The target is the bacterial large ribosomal subunit protein bL21.

Target sequence: MRAVVTVKGMQFTVEPNDIIDVPYDRKLTEGETVTLDNVLLLEKDDKTIVGEPTVKGARVIAAVKGTIRGEKVIAFKKKRRTGYKRKIGHRQSYSRLEIIEIKG

Starting minibinder sequence: GKKERWINRALQIIVNLLIQIAQNPKKYEMYLEIAIKLLNKLIKYIPSLKKIKRRLERLLKSRKASPKQEKEIEKIVDEIEKIAKKVKANQ

This is the structural model for those sequences.
Amino acid sequence: MRAVVTVKGMQFTVEPNDIIDVPYDRKLTEGETVTLDNVLLLEKDDKTIVGEPTVKGARVIAAVKGTIRGEKVIAFKKKRRTGYKRKIGHRQSYSRLEIIEIKG
Amino acid sequence: GKKERWINRALQIIVNLLIQIAQNPKKYEMYLEIAIKLLNKLIKYIPSLKKIKRRLERLLKSRKASPKQEKEIEKIVDEIEKIAKKVKANQ
Repeated sequence: MRAVVTVKGMQFTVEPNDIIDVPYDRKLTEGETVTLDNVLLLEKDDKTIVGEPTVKGARVIAAVKGTIRGEKVIAFKKKRRTGYKRKIGHRQSYSRLEIIEIKG
Repeated sequence: GKKERWINRALQIIVNLLIQIAQNPKKYEMYLEIAIKLLNKLIKYIPSLKKIKRRLERLLKSRKASPKQEKEIEKIVDEIEKIAKKVKANQ
């Protein structure tokens, strides 16, 4: 089972046991679980369910693994939209999540 | 209308899947597979997407992302965004 979710305006494609790095959120506490309920698309049994705007009843359960720092550049969209700006040297914090389960 | 909003949401999901290839190339095949399946649902409304689907299918058969493939993905994203803008203008 696969899902496409949004977290803080960013889209993530997830399967169980995935590790994803979402934009930092102080409310996400290491050792706790979080429910991601902004599910845009659910792929189940070779069927693709597209939300209107979200898939009702679909949610992703994830374990908060901690905070990491890294630099990530969104080359396609960010480059095109901010063509006169450079993103060199920006360090960003992320909240690391381990995907436990996809329900829907 | 409702159909056009659904089509635009689906097109935006595809655009974001293709952009995510640069962020997580390990999932290259998964992103393309989902994008292709979503395009299949849209072709009956926008027949020109059939050619885009075929281009994504060729990319899916590649073994890894390369600079040439990244440029092809950028072109495909641009084409999809133009289609989405046209659909949105007709709402």

All structures and binding effects described here were computed, and none is an experimental finding.

The L17V and E74R variant was predicted to bind about as well as the starting design, the initial reference. In the binder's first helix, Leu17 had rested against target Thr13, whereas the shorter valine only grazed Thr13 and Gln11. Binder Ile34 also lost touch with target Leu41. Position 74, in the fourth helix, made no lasting contact with either charge.

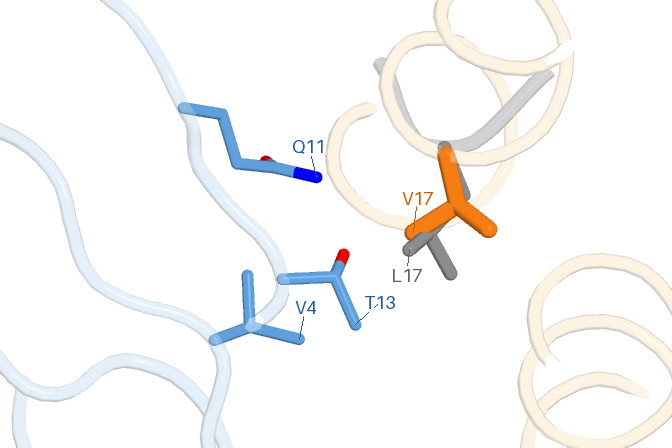
L17V near target Val4, Gln11 and Thr13, with the old side chain gray, the new one orange and target residues blue. Here and below, any dashes link polar atoms that lie close in one sampled model; the discussion ignores those that don't recur across predictions.

Carrying A22G and E74A, the binder was probably no different in affinity from the reference. Neither position 22, in the first helix, nor position 74 engaged the target before or after, which may explain why trimming both was tolerated.

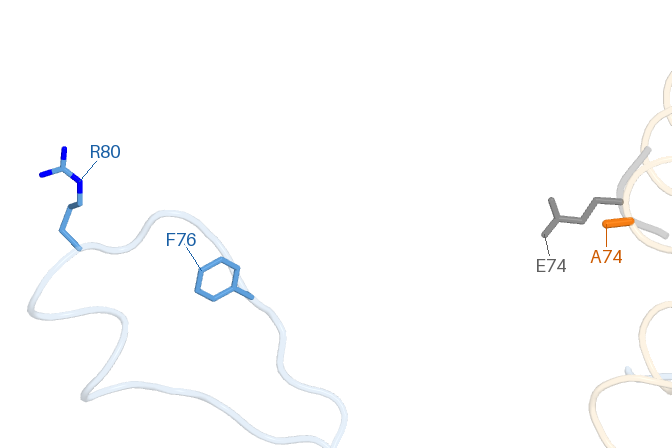
E74A, shown with target Phe76 and Arg80.

Introducing I13L and K37Q loosened predicted binding. Ile13, in the first helix, had made a backbone hydrogen bond to target Gln11 and leaned on Leu40; leucine reached target Leu40 and Leu41 but lost the bond. In the second helix, glutamine replaced the salt bridge from Lys37 to target Glu43 with hydrogen bonds to Glu43 and Thr48. Either change could have been responsible.

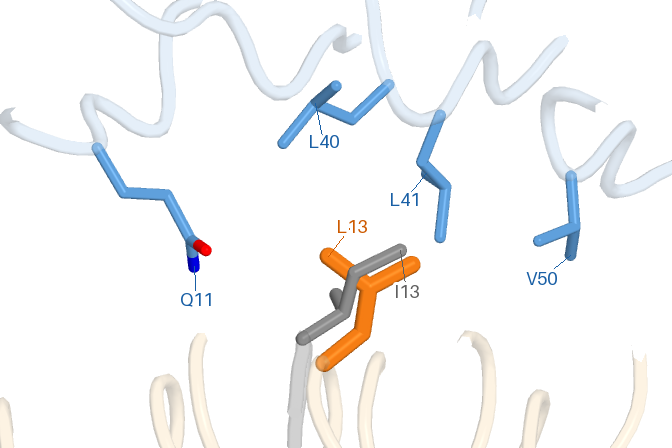
I13L among target Gln11, Leu40, Leu41 and Val50.

With I13V and E70S, modelled binding came out weaker than for the reference. Valine kept the backbone bond to target Gln11 but no longer reached Leu40, and binder Leu17 slipped off target Thr13. New contacts elsewhere with target Val50 and Gly51 apparently did not compensate. As position 70 lay outside the interface, the smaller side chain at 13 was the likelier cause.

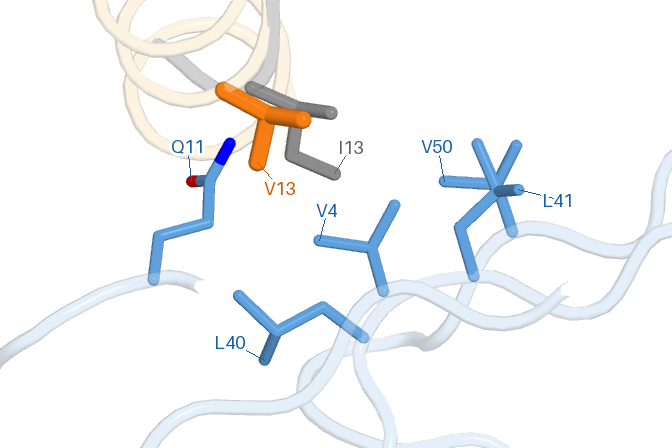
I13V among target Val4, Gln11, Leu40, Leu41 and Val50.

The A22L and K27R variant was expected to match the reference in affinity. In the loop after the first helix, arginine kept the salt bridge from Lys27 to target Asp18 and added another to Glu15. Binder Ile34 also met target Arg2, while Leu22 stayed clear of the target. The added contacts brought no evident benefit.

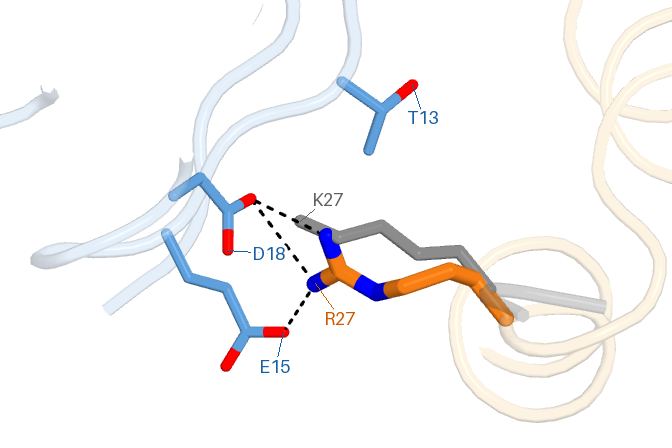
K27R beside target Thr13, Glu15 and Asp18.

Carrying R9Y and I13T, the design was probably a weaker binder than the reference. Arg9, in the first helix, had lain against target Pro53, and Ile13 against Leu40. The variant could not be placed reliably, so its contacts were unknown, although a small polar threonine would plausibly be a poor partner for Leu40.

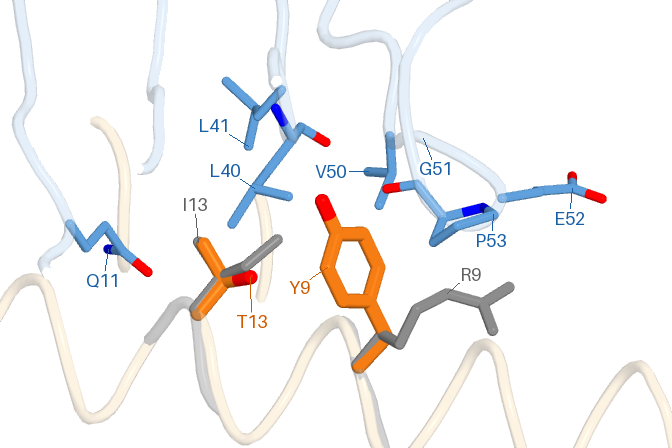
R9Y and I13T laid onto the earlier design's pose, near target Gln11, Leu40, Leu41, Val50 and Pro53.

Introducing K41L and K85E tightened predicted binding, and this variant became the reference. Binder Lys41, in the second helix, had lain against target Thr48; leucine instead brushed Val50. Position 85, in the fourth helix, made no lasting contact. An uncharged side chain may have suited the surface around target Val50, but the sparse contacts did not settle which mutation helped.

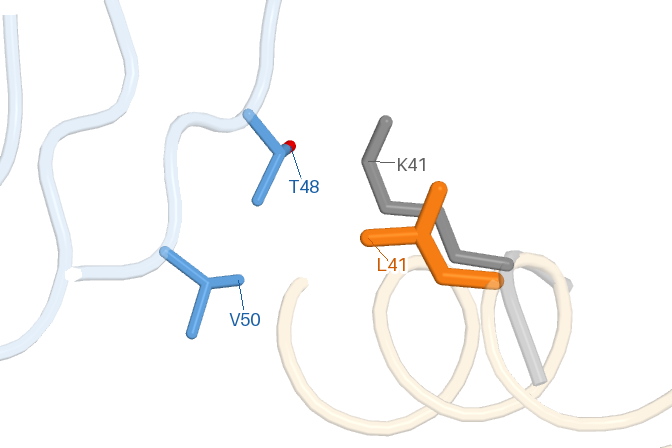
Binder K41L beside target Thr48 and Val50.

With L17N and S48K, computed binding came out about equal to the reference. Asparagine replaced a faint leucine contact with a hydrogen bond to target Thr13, and binder position 48, in the third helix, stayed off the interface. Elsewhere, binder Ile13 gained target Val4 and Lys37 settled against target Glu43, while Ile34 lost target Leu41. Position 17 evidently tolerated a polar residue.

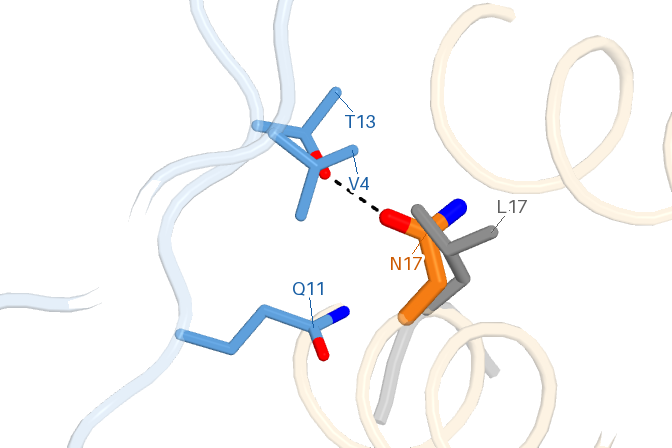
L17N near target Val4, Gln11 and Thr13.

The Y31F and L38A variant was predicted to bind far more avidly than the reference, and replaced it. Both mutations lay in the second helix. Phenylalanine kept the tyrosine's contact with target Thr13, while alanine only skimmed target Leu41 and Thr48, where leucine had pressed against Leu41. Binder Trp6 gained a hydrogen bond to the backbone of target Val50, and Ile34 reached target Arg2. Less bulk at 38 may have let the helices seat better, though the lost hydroxyl at 31 could also have contributed.

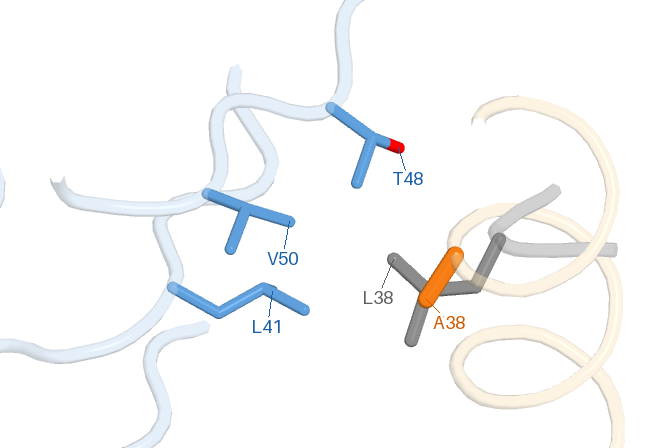
L38A facing target Leu41, Thr48 and Val50.

Carrying I34V and A38L, the design was probably a much weaker binder than the reference. Valine, in the second helix, kept target Leu41 but lost Arg2. The restored Leu38 pressed on target Leu41 again, and the bond from binder Trp6 to target Val50 disappeared. This fitted a preference for a small residue at 38, although shortening Ile34 may have shared the blame.

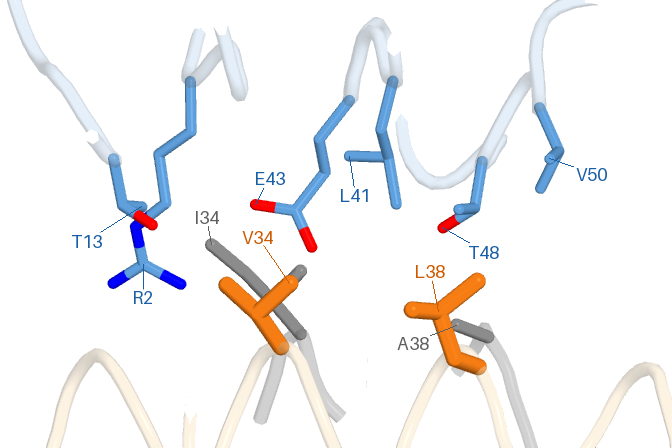
I34V and A38L near target Arg2, Thr13, Leu41, Glu43, Thr48 and Val50.

Introducing K2R and I13Y loosened predicted binding sharply. Lys2, at the start of the first helix, had only grazed target Glu52, whereas Ile13 had engaged Gln11 and Leu40. No dependable binding arrangement emerged. An aromatic ring too large for the space by target Leu40 seemed a likelier cause than the conservative change at 2.

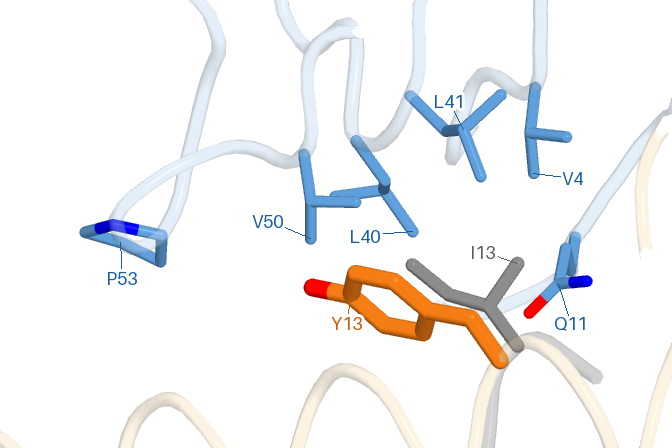
I13Y among target Val4, Gln11, Leu40, Leu41, Val50 and Pro53.

With A10S and K37M, modelled binding came out far weaker than for the reference. Serine, in the first helix, touched target Val50 as lightly as alanine had. Methionine gave up the salt bridge to target Glu43 and lay along Glu43, Asp46, Lys47 and Thr48. This largely charged patch probably preferred a polar partner, though a cost from serine could not be excluded.

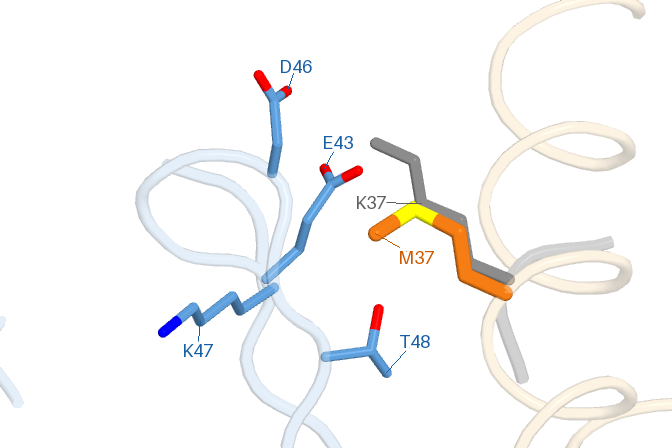
K37M against target Glu43, Asp46, Lys47 and Thr48.

The Q20H and K27Y variant was expected to bind far less avidly than the reference. Gln20, in the first helix, had hydrogen-bonded to the backbone of target Gln11, but histidine made no lasting contact. Tyrosine, lacking lysine's charge, lost the salt bridge to target Asp18 and merely brushed it. Both polar losses may have mattered.

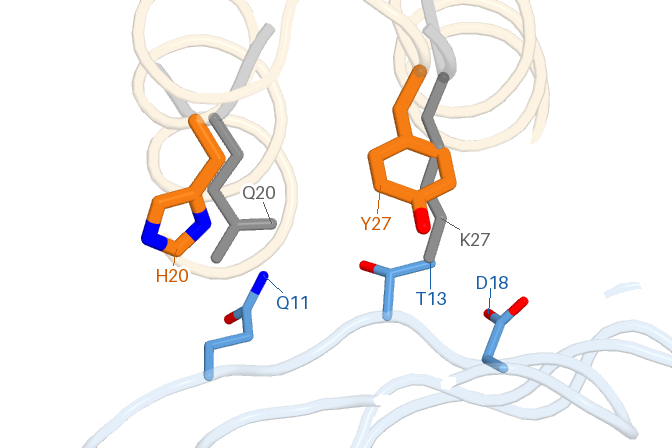
Q20H and K27Y near target Gln11, Thr13 and Asp18.

Carrying M30A and E33K, the design was probably a weaker binder than the reference. In the second helix, Met30 had spanned target Arg2 and Glu15, while alanine scarcely reached Arg2. Reversing the charge at 33 removed a salt bridge to that same arginine. A new bridge from binder Lys27 to target Glu15 apparently did not make up for these losses.

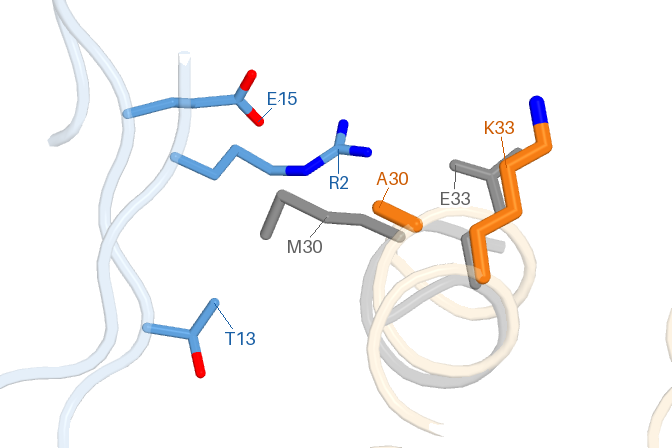
M30A and E33K near target Arg2, Thr13 and Glu15.

Introducing A10M and Q20S greatly loosened predicted binding. Methionine made fuller contact with target Val50 than alanine had, but binder Trp6 lost its bond to that residue's backbone, perhaps through crowding. Serine, presumably too short, lost the bond from Gln20 to the target Gln11 backbone.

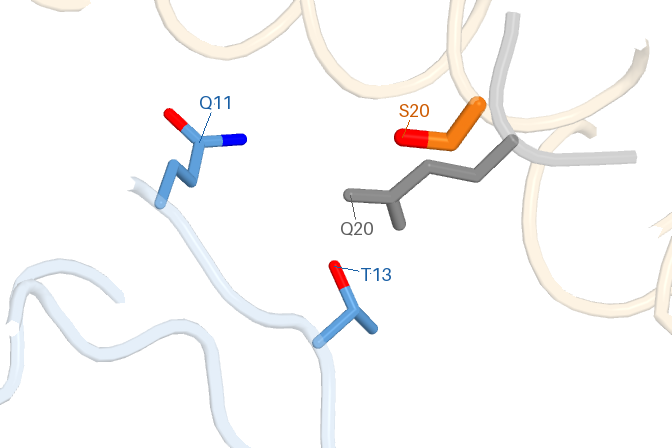
Q20S beside target Gln11 and Thr13.

With N16S and L41N, computed binding came out far weaker than for the reference. In the first helix, serine kept the hydrogen bond to target Gln11 but lacked the close fit of Asn16, and binder Gln20 lost its bond there too. Binder Leu41, which in the reference rested on target Thr48, became an asparagine that only skimmed Thr48 and Val50. Poorer packing at either site could have explained the drop.

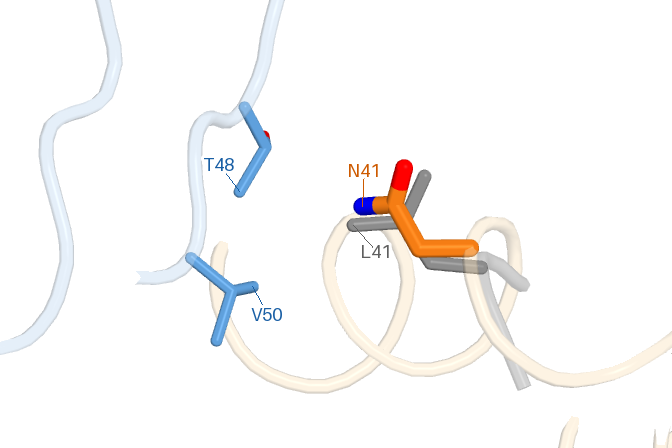
Binder L41N beside target Thr48 and Val50.

The L17F and E33A variant was predicted to bind much less avidly than the reference. Its position on the target was too uncertain to read contacts from. Alanine could not have kept the salt bridge from Glu33 to target Arg2, and phenylalanine may have been too bulky beside target Thr13, where leucine, valine and asparagine had all fitted.

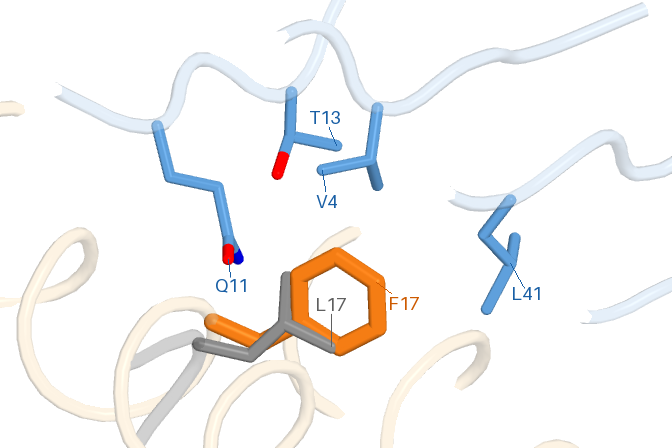
L17F near target Val4, Gln11, Thr13 and Leu41.

Carrying E33D and K37N, the design was probably a stronger binder than the reference, and it took that place. Aspartate kept the salt bridge to target Arg2, despite lying near the like-charged Glu43. Asparagine exchanged the lysine's salt bridge to target Glu43 for a hydrogen bond. Shorter polar side chains may have suited these neighbouring opposite charges, but neither mutation was tested alone.

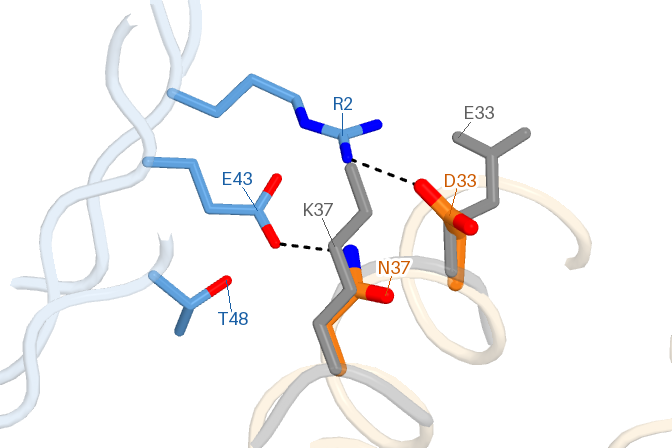
K37N and E33D near target Arg2, Glu43 and Thr48.

That variant was the best overall, combining Y31F, E33D, K37N, L38A, K41L and K85E. It had a confidently modelled interface and was predicted to bind far better than the starting design.

Final sequence: GKKERWINRALQIIVNLLIQIAQNPKKYEMFLDIAINALNLLIKYIPSLKKIKRRLERLLKSRKASPKQEKEIEKIVDEIEKIAEKVKANQ

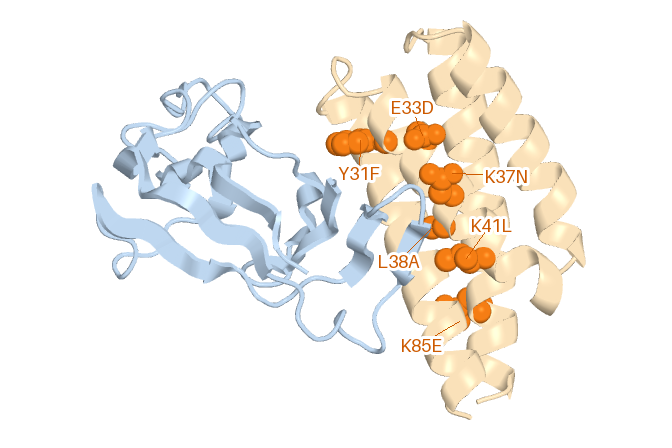
The final complex, with the target pale blue, the binder pale orange and side chains that differ from the start as orange spheres.

The predictions favored a binder that laid its first two helices across the target's strands, with the caveat that mutations always came in pairs. In the first helix they favored Trp6 at target Val50 and Glu52, Ile13 at Leu40, and Asn16 and Gln20 hydrogen-bonded to Gln11. Position 17 accepted modest side chains, polar or not, and the loop suited a positive charge at 27 facing target Asp18.

In the second helix they favored Met30 and an acid at 33 by target Arg2, Phe31 at Thr13, Ile34 and a small residue at 38 over target Leu41, a polar partner at 37 for Glu43, and leucine at binder position 41 by target Thr48. They argued against replacing Ile13 or Gln20, removing the acid at 33, and placing methionine at 37, and more tentatively against added bulk at 10, 17 or 38.